Sequence changes in a nanobody designed against a RelE/StbE toxin

The target was the RelE/StbE replicon stabilization toxin from Alphaproteobacteria: MKVIFSNVARRGLKRMPVTDRVAIVSKLERFAADGTGDVIKLVGEPRFRLRHGVWRAVFELVDDVYVVRIAHRKDIYR

The starting nanobody, numbered sequentially along its chain, was: EVQLVESGGGLVQAGGSLRLFCAASGFTVSNYGIAWLRQAPGKRREWVALIRLDGGTFYADSVKDRFTISRDNAKNTVSLQMNSLKPEDTAIYFCARMQPGRPPLWGQGTQVTVSS

Predicted complex (target, then binder):
Amino acid sequence: MKVIFSNVARRGLKRMPVTDRVAIVSKLERFAADGTGDVIKLVGEPRFRLRHGVWRAVFELVDDVYVVRIAHRKDIYR
Amino acid sequence: EVQLVESGGGLVQAGGSLRLFCAASGFTVSNYGIAWLRQAPGKRREWVALIRLDGGTFYADSVKDRFTISRDNAKNTVSLQMNSLKPEDTAIYFCARMQPGRPPLWGQGTQVTVSS
């Protein structure tokens, strides 16, 4: 499975420190590979949330991991 | 040869149950994330259930508490127990092995038809 980033998610990555950016991308790729990671299923929508430190990635899972947004935990509720 | 073969599909009345099986050959199911997906006529394929490498499970909201994914390492299979079936569950069901950087390995699918 591939990891694909929306425009919103790519902007979220650019706002992260480089070390966190590399780590969250690696964690998303690990999930795409075998389903592992600090992931929850979001209630009421076909989406998941992956955690890396204070950062959250929201994604959809069909044939690929489609990352909708990446934000600091304080902003993900917006 | 690396293969996945689905079985257990059929016709069932609403409220009934079916158990699907995904038999693996050429690899060990416990070493991979395995998913069930389904595709109804004229619709895009949708994710149904996932069993992770660590044994954790996820379900789509539409099937949660009705479907159960499980793994049988002795038989090298993954199964999907489907209870309280609805006409909306009518679809071709596929099992898929997750793999890095490539499309999942797919089975050929098994038809499930739920009549009212």

All structures and effects described here were computed, not measured, and may not reflect real binding.

The first round combined R52→T and D54→G in the binder's CDR2. R52 had lain against target G35 and hydrogen-bonded to the backbone of G35 and G37, while D54 only grazed target T36. The pair was predicted to compromise affinity. The variant could not be placed reliably, and neither swap could be blamed separately.

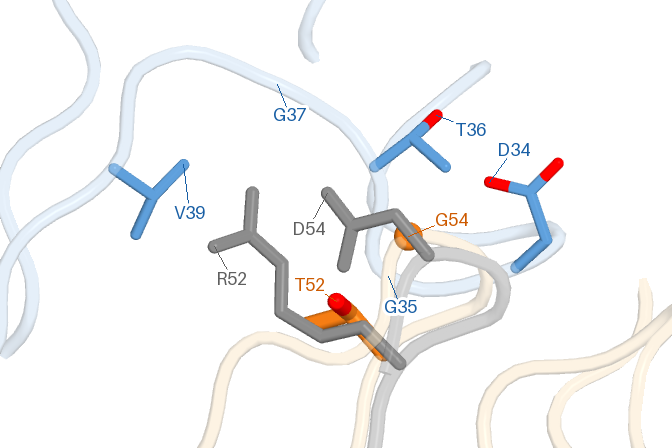
R52→T and D54→G near target D34 to G37 and V39, with old side chains in gray, new ones in orange and target residues in blue. Dashes in these pictures mark polar contacts in a single prediction; a bond that most other predictions lack is treated as absent in the text.

The second round returned to the starting sequence and tested D54→S alone, at the marginal contact with target T36. The predicted effect on binding was strongly negative. No dependable complex emerged, which so faint a contact did not explain.

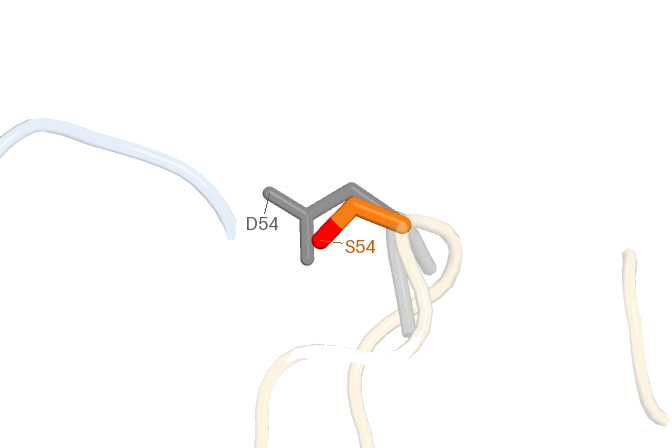
D54→S, with no target residue near enough to be drawn.

The third round made G101→N in CDR3, where the glycine backbone hydrogen-bonded to that of target M1. After this swap, the binder was expected to hold the target more tightly than the parent sequence did, and the variant replaced it. N101 kept the same bond, so any benefit may have come from a less flexible loop.

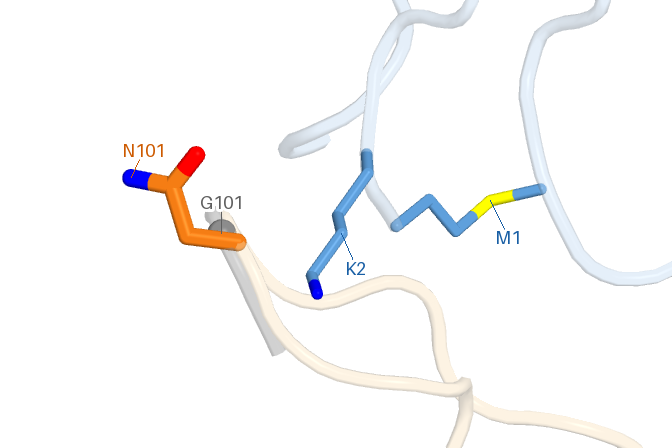
G101→N near target M1 and K2.

The fourth round paired Q99→S with N101→S, at two CDR3 residues that bonded to the backbone of target M1. The complex was predicted to be much weaker than with the parent sequence. Its arrangement was uncertain. Serine can make the same backbone bonds, so an altered loop shape was one possible cause.

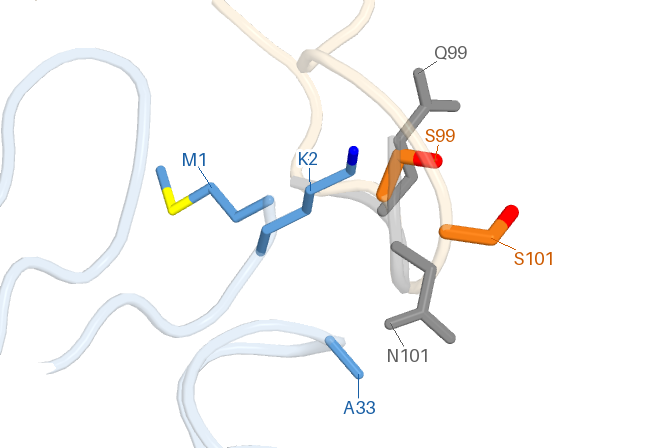
Q99→S and N101→S near target M1, K2 and A33.

The fifth round tested P104→K, at a CDR3 proline resting against target M1 and D63. The swap was computed to compromise affinity. The binder sat differently, with K104 forming a salt bridge to target E45, which apparently did not make up for leaving the earlier arrangement.

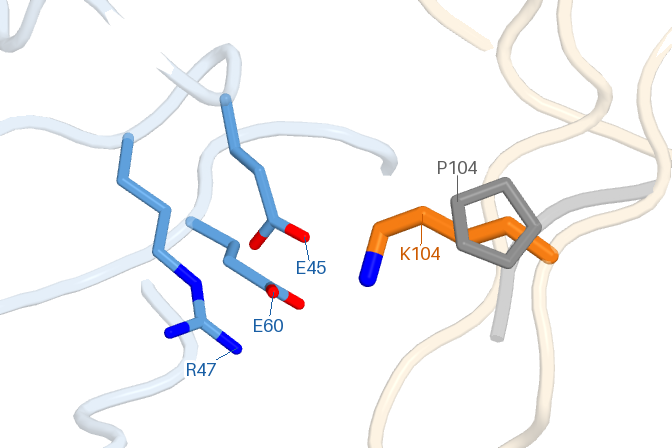
P104→K near target E45, R47 and E60.

The sixth round combined L53→N, M98→Y, Q99→W and P100→W. In CDR2, L53 had touched target D34 and T36 and shared a backbone bond with D34. In CDR3, M98 contacted target M1, F31, A32, D34 and G35, Q99 bonded to M1, and P100 touched A33. The modelled effect on binding was strongly negative. No reliable placement was found, perhaps because three consecutive aromatic residues crowded the interface.

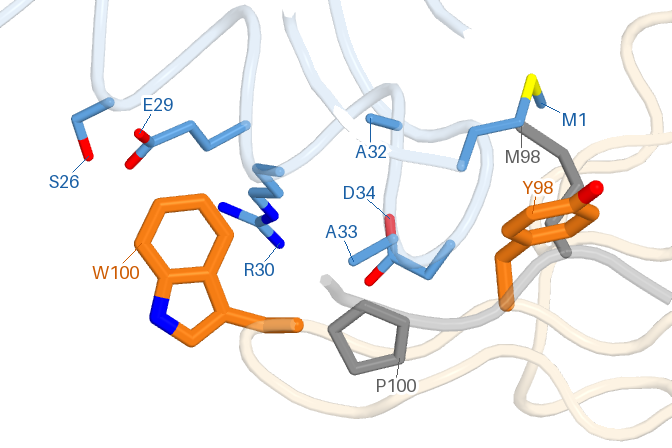
M98→Y and P100→W near target M1, E29, R30 and A32 to D34.

The seventh round made L50→F and F58→L in CDR2, with Q99→R and P104→I. L50 had touched target F31, and F58 covered target V39, I40, K41 and F48. Q99 bonded to target M1, and P104 lay against M1 and D63. The binder was then expected to hold on far more loosely than the parent sequence. Its position was unresolved, and reshaping several hydrophobic contacts at once may have spoiled the fit.

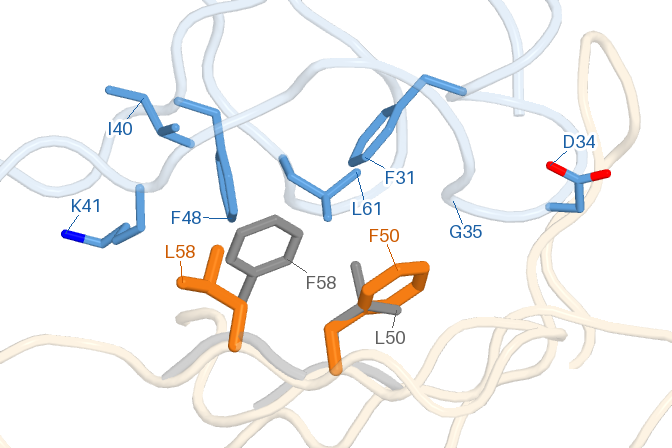
F58→L and L50→F near target F31, I40, K41, F48 and L61.

The eighth round tested R52→H alone, replacing the arginine that bonded to the backbone of target G35 and G37. The predicted complex was much weaker than with the parent sequence. It had no dependable geometry, and the histidine ring may have fitted poorly against this target loop.

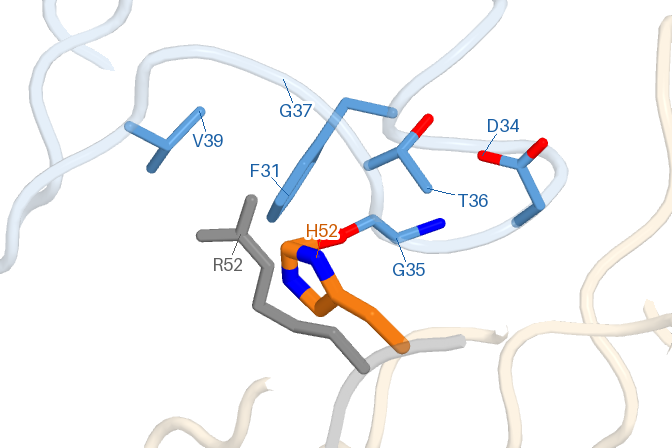
R52→H near target F31, D34 to G37 and V39.

The ninth round paired R52→P, at the same loop contact, with L53→R, at the leucine beside target D34 and T36. The pair was predicted to boost affinity greatly and became the parent sequence. P52 still touched G35 without the arginine's hydrogen bonds, while R53 kept the leucine's contacts and added a salt bridge to D34. Binder D54 settled against T36, although binder L37 and F58 lost contact with target V62 and K41, respectively. The charge pair and a stiffer CDR2 were both plausible contributors.

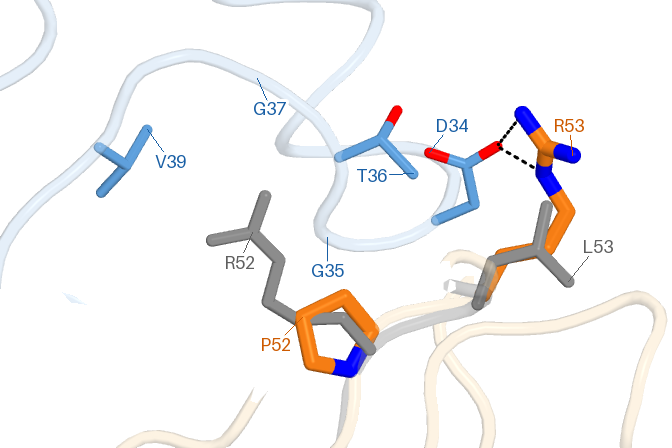
R52→P and L53→R near target D34 to G37 and V39.

The tenth round combined F58→Y, P100→A, N101→Q and R102→Q. F58 had lain on target V39, I40 and F48, P100 touched target A33, and N101 and R102 bonded to the backbone of target M1. The expected effect on binding was positive, and all four swaps were carried forward. The earlier contacts persisted, and Y58 added a hydrogen bond to the V39 backbone. That bond may have helped, though its contribution was not isolated.

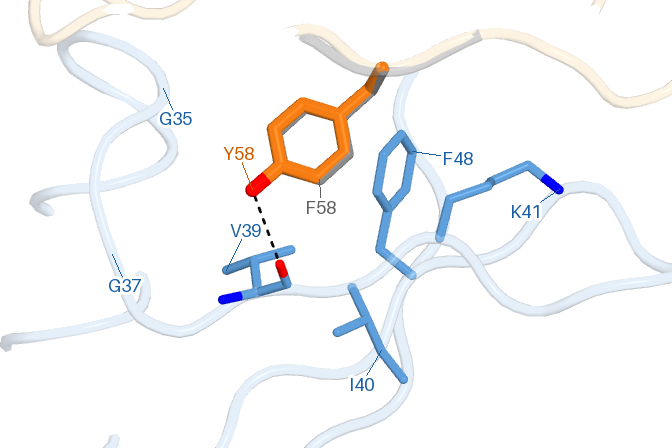
F58→Y near target G35, G37, V39 to K41 and F48.

The eleventh round tested R53→D. R53 had formed a salt bridge and a backbone bond with target D34, while lying near the like-charged target R30. After the swap, the binder was predicted to hold on far more loosely than the parent sequence. It could not be positioned reliably, probably because an attraction to D34 had become a repulsion.

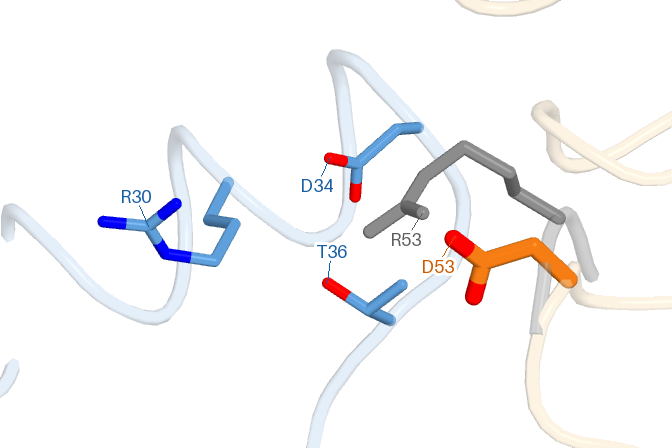
R53→D near target R30, D34 and T36.

The twelfth round made Y58→L, at the tyrosine that bonded to target V39 and covered V39, I40 and F48. The modelled complex was weaker than with the parent sequence. L58 still reached I40 and F48 but lost V39, and a new backbone bond between binder G33 and target D34 did not appear to compensate. The site seemed to suit a larger ring bearing a hydroxyl.

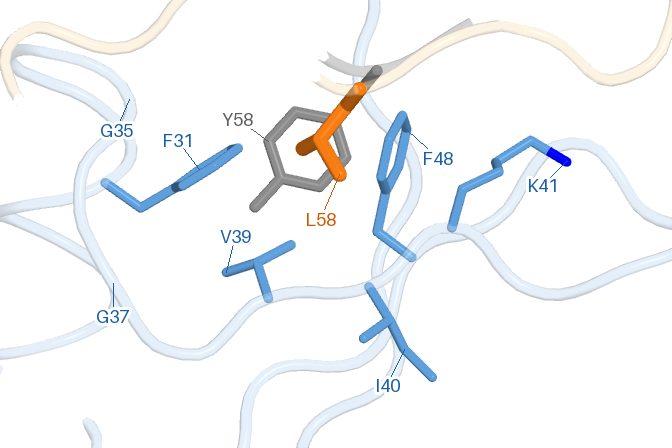
Y58→L near target F31, V39 to K41 and F48.

The thirteenth round combined L50→M, D54→M, M98→S and Q101→P. L50 had touched target F31, D54 touched target T36, M98 spanned target M1, F31, A32, D34 and G35, and Q101 bonded to the M1 backbone. The set was predicted to compromise affinity severely. No trustworthy structure resulted. Serine's small size and proline's lack of a backbone hydrogen-bond donor were both possible causes.

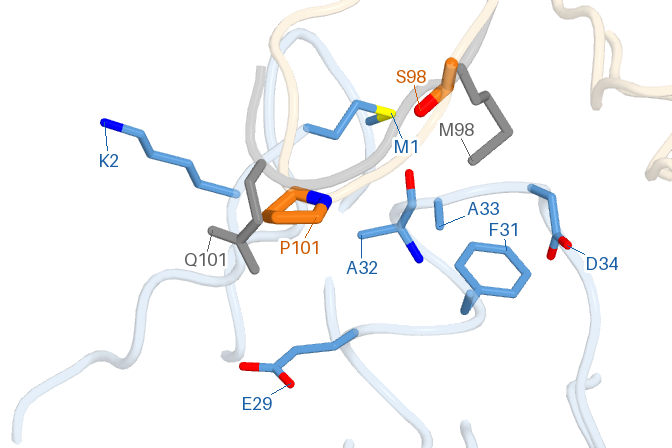
M98→S and Q101→P near target M1, K2 and F31 to D34.

The fourteenth round made P52→N, M98→Q, Q99→V and Q102→W. P52 had rested on target G35, and M98 on the patch around target F31. Q99 and Q102 bonded to the backbone of target M1, and Q99 also to A33. The computed effect on binding was strongly negative. The placement was uncertain, and a polar residue at 98 may have suited its partly hydrophobic surroundings poorly, though the other swaps could also have contributed.

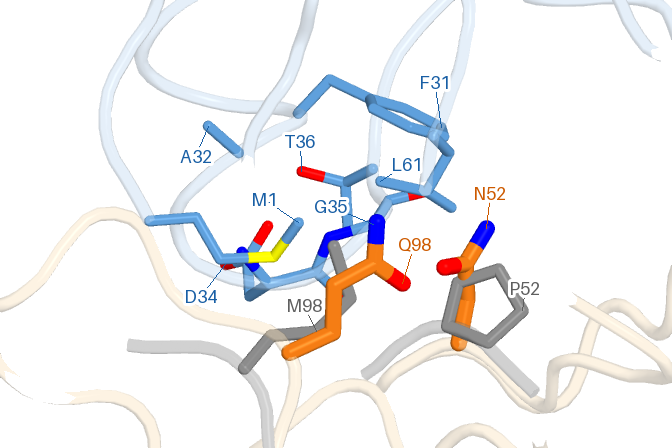
M98→Q and P52→N near target M1, F31, A32 and D34 to T36.

The fifteenth round combined P52→R, Y58→L, Q99→S and A100→P. The old residues had met the target at G35 (P52), V39, I40 and F48 (Y58), M1 and A33 (Q99), and A33 (A100). The binder was then expected to hold on far more loosely than the parent sequence. No clear binding mode emerged. Y58→L alone had cost less, suggesting that the other swaps added to the loss.

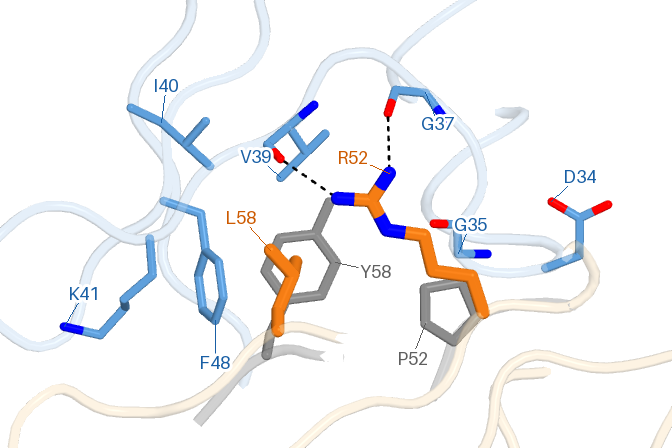
Y58→L and P52→R near target D34, G35, G37, V39 to K41 and F48.

The sixteenth round paired L50→V and A100→V, at residues touching target F31 and A33, respectively. The complex was predicted to be much weaker than with the parent sequence. V50 lost F31 and only brushed target L61, while V100 kept A33. Binder Y58 now reached F31 and binder P52 reached target T36, suggesting a shift around the shorter residue at 50, although V100 could not be ruled out as a cause.

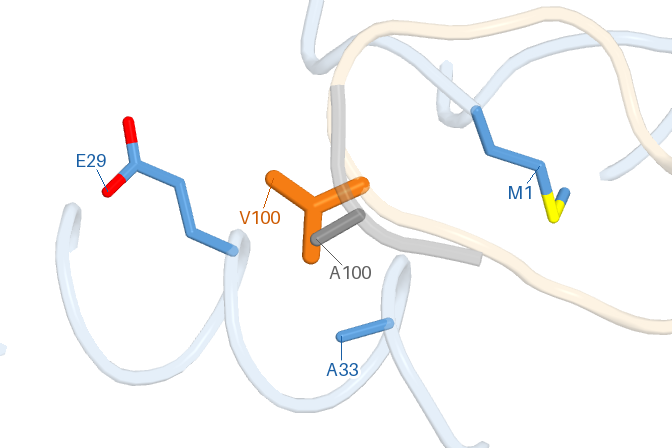
A100→V near target M1, E29 and A33.

The best design came from the tenth round and was predicted to bind far better than the start, with a confidently modelled interface. It carried R52→P, L53→R, F58→Y, P100→A, G101→Q and R102→Q: EVQLVESGGGLVQAGGSLRLFCAASGFTVSNYGIAWLRQAPGKRREWVALIPRDGGTYYADSVKDRFTISRDNAKNTVSLQMNSLKPEDTAIYFCARMQAQQPPLWGQGTQVTVSS

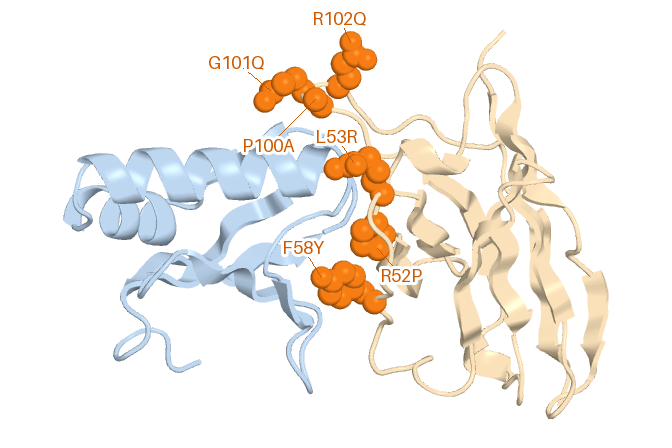
The final complex, with the target in pale blue, the binder in pale orange and side chains that differ from the start as orange spheres.

Overall, the predictions favored a CDR2 with proline at 52 against target G35, together with arginine at 53 beside target D34. They also favored keeping aspartate at 54, and a tyrosine at 58 that covered target V39, I40 and F48 while bonding to the V39 backbone. Binder L50 and M98 supplied hydrophobic contact with target F31, and every variant that changed either scored lower, though always alongside other swaps. In CDR3, Q99, Q101 and Q102 held target M1 through backbone bonds, with a small A100 against target A33 and P104 against M1. The untested framework added binder W47 on target K41 and F48, binder L37 on target V62, and salt bridges from binder R45 and D61 to target D63 and K41, respectively. The predictions argued against histidine at 52, an acidic residue at 53, serine at 54, leucine at 58, lysine at 104 and, less certainly, a run of bulky aromatics at 98 to 100.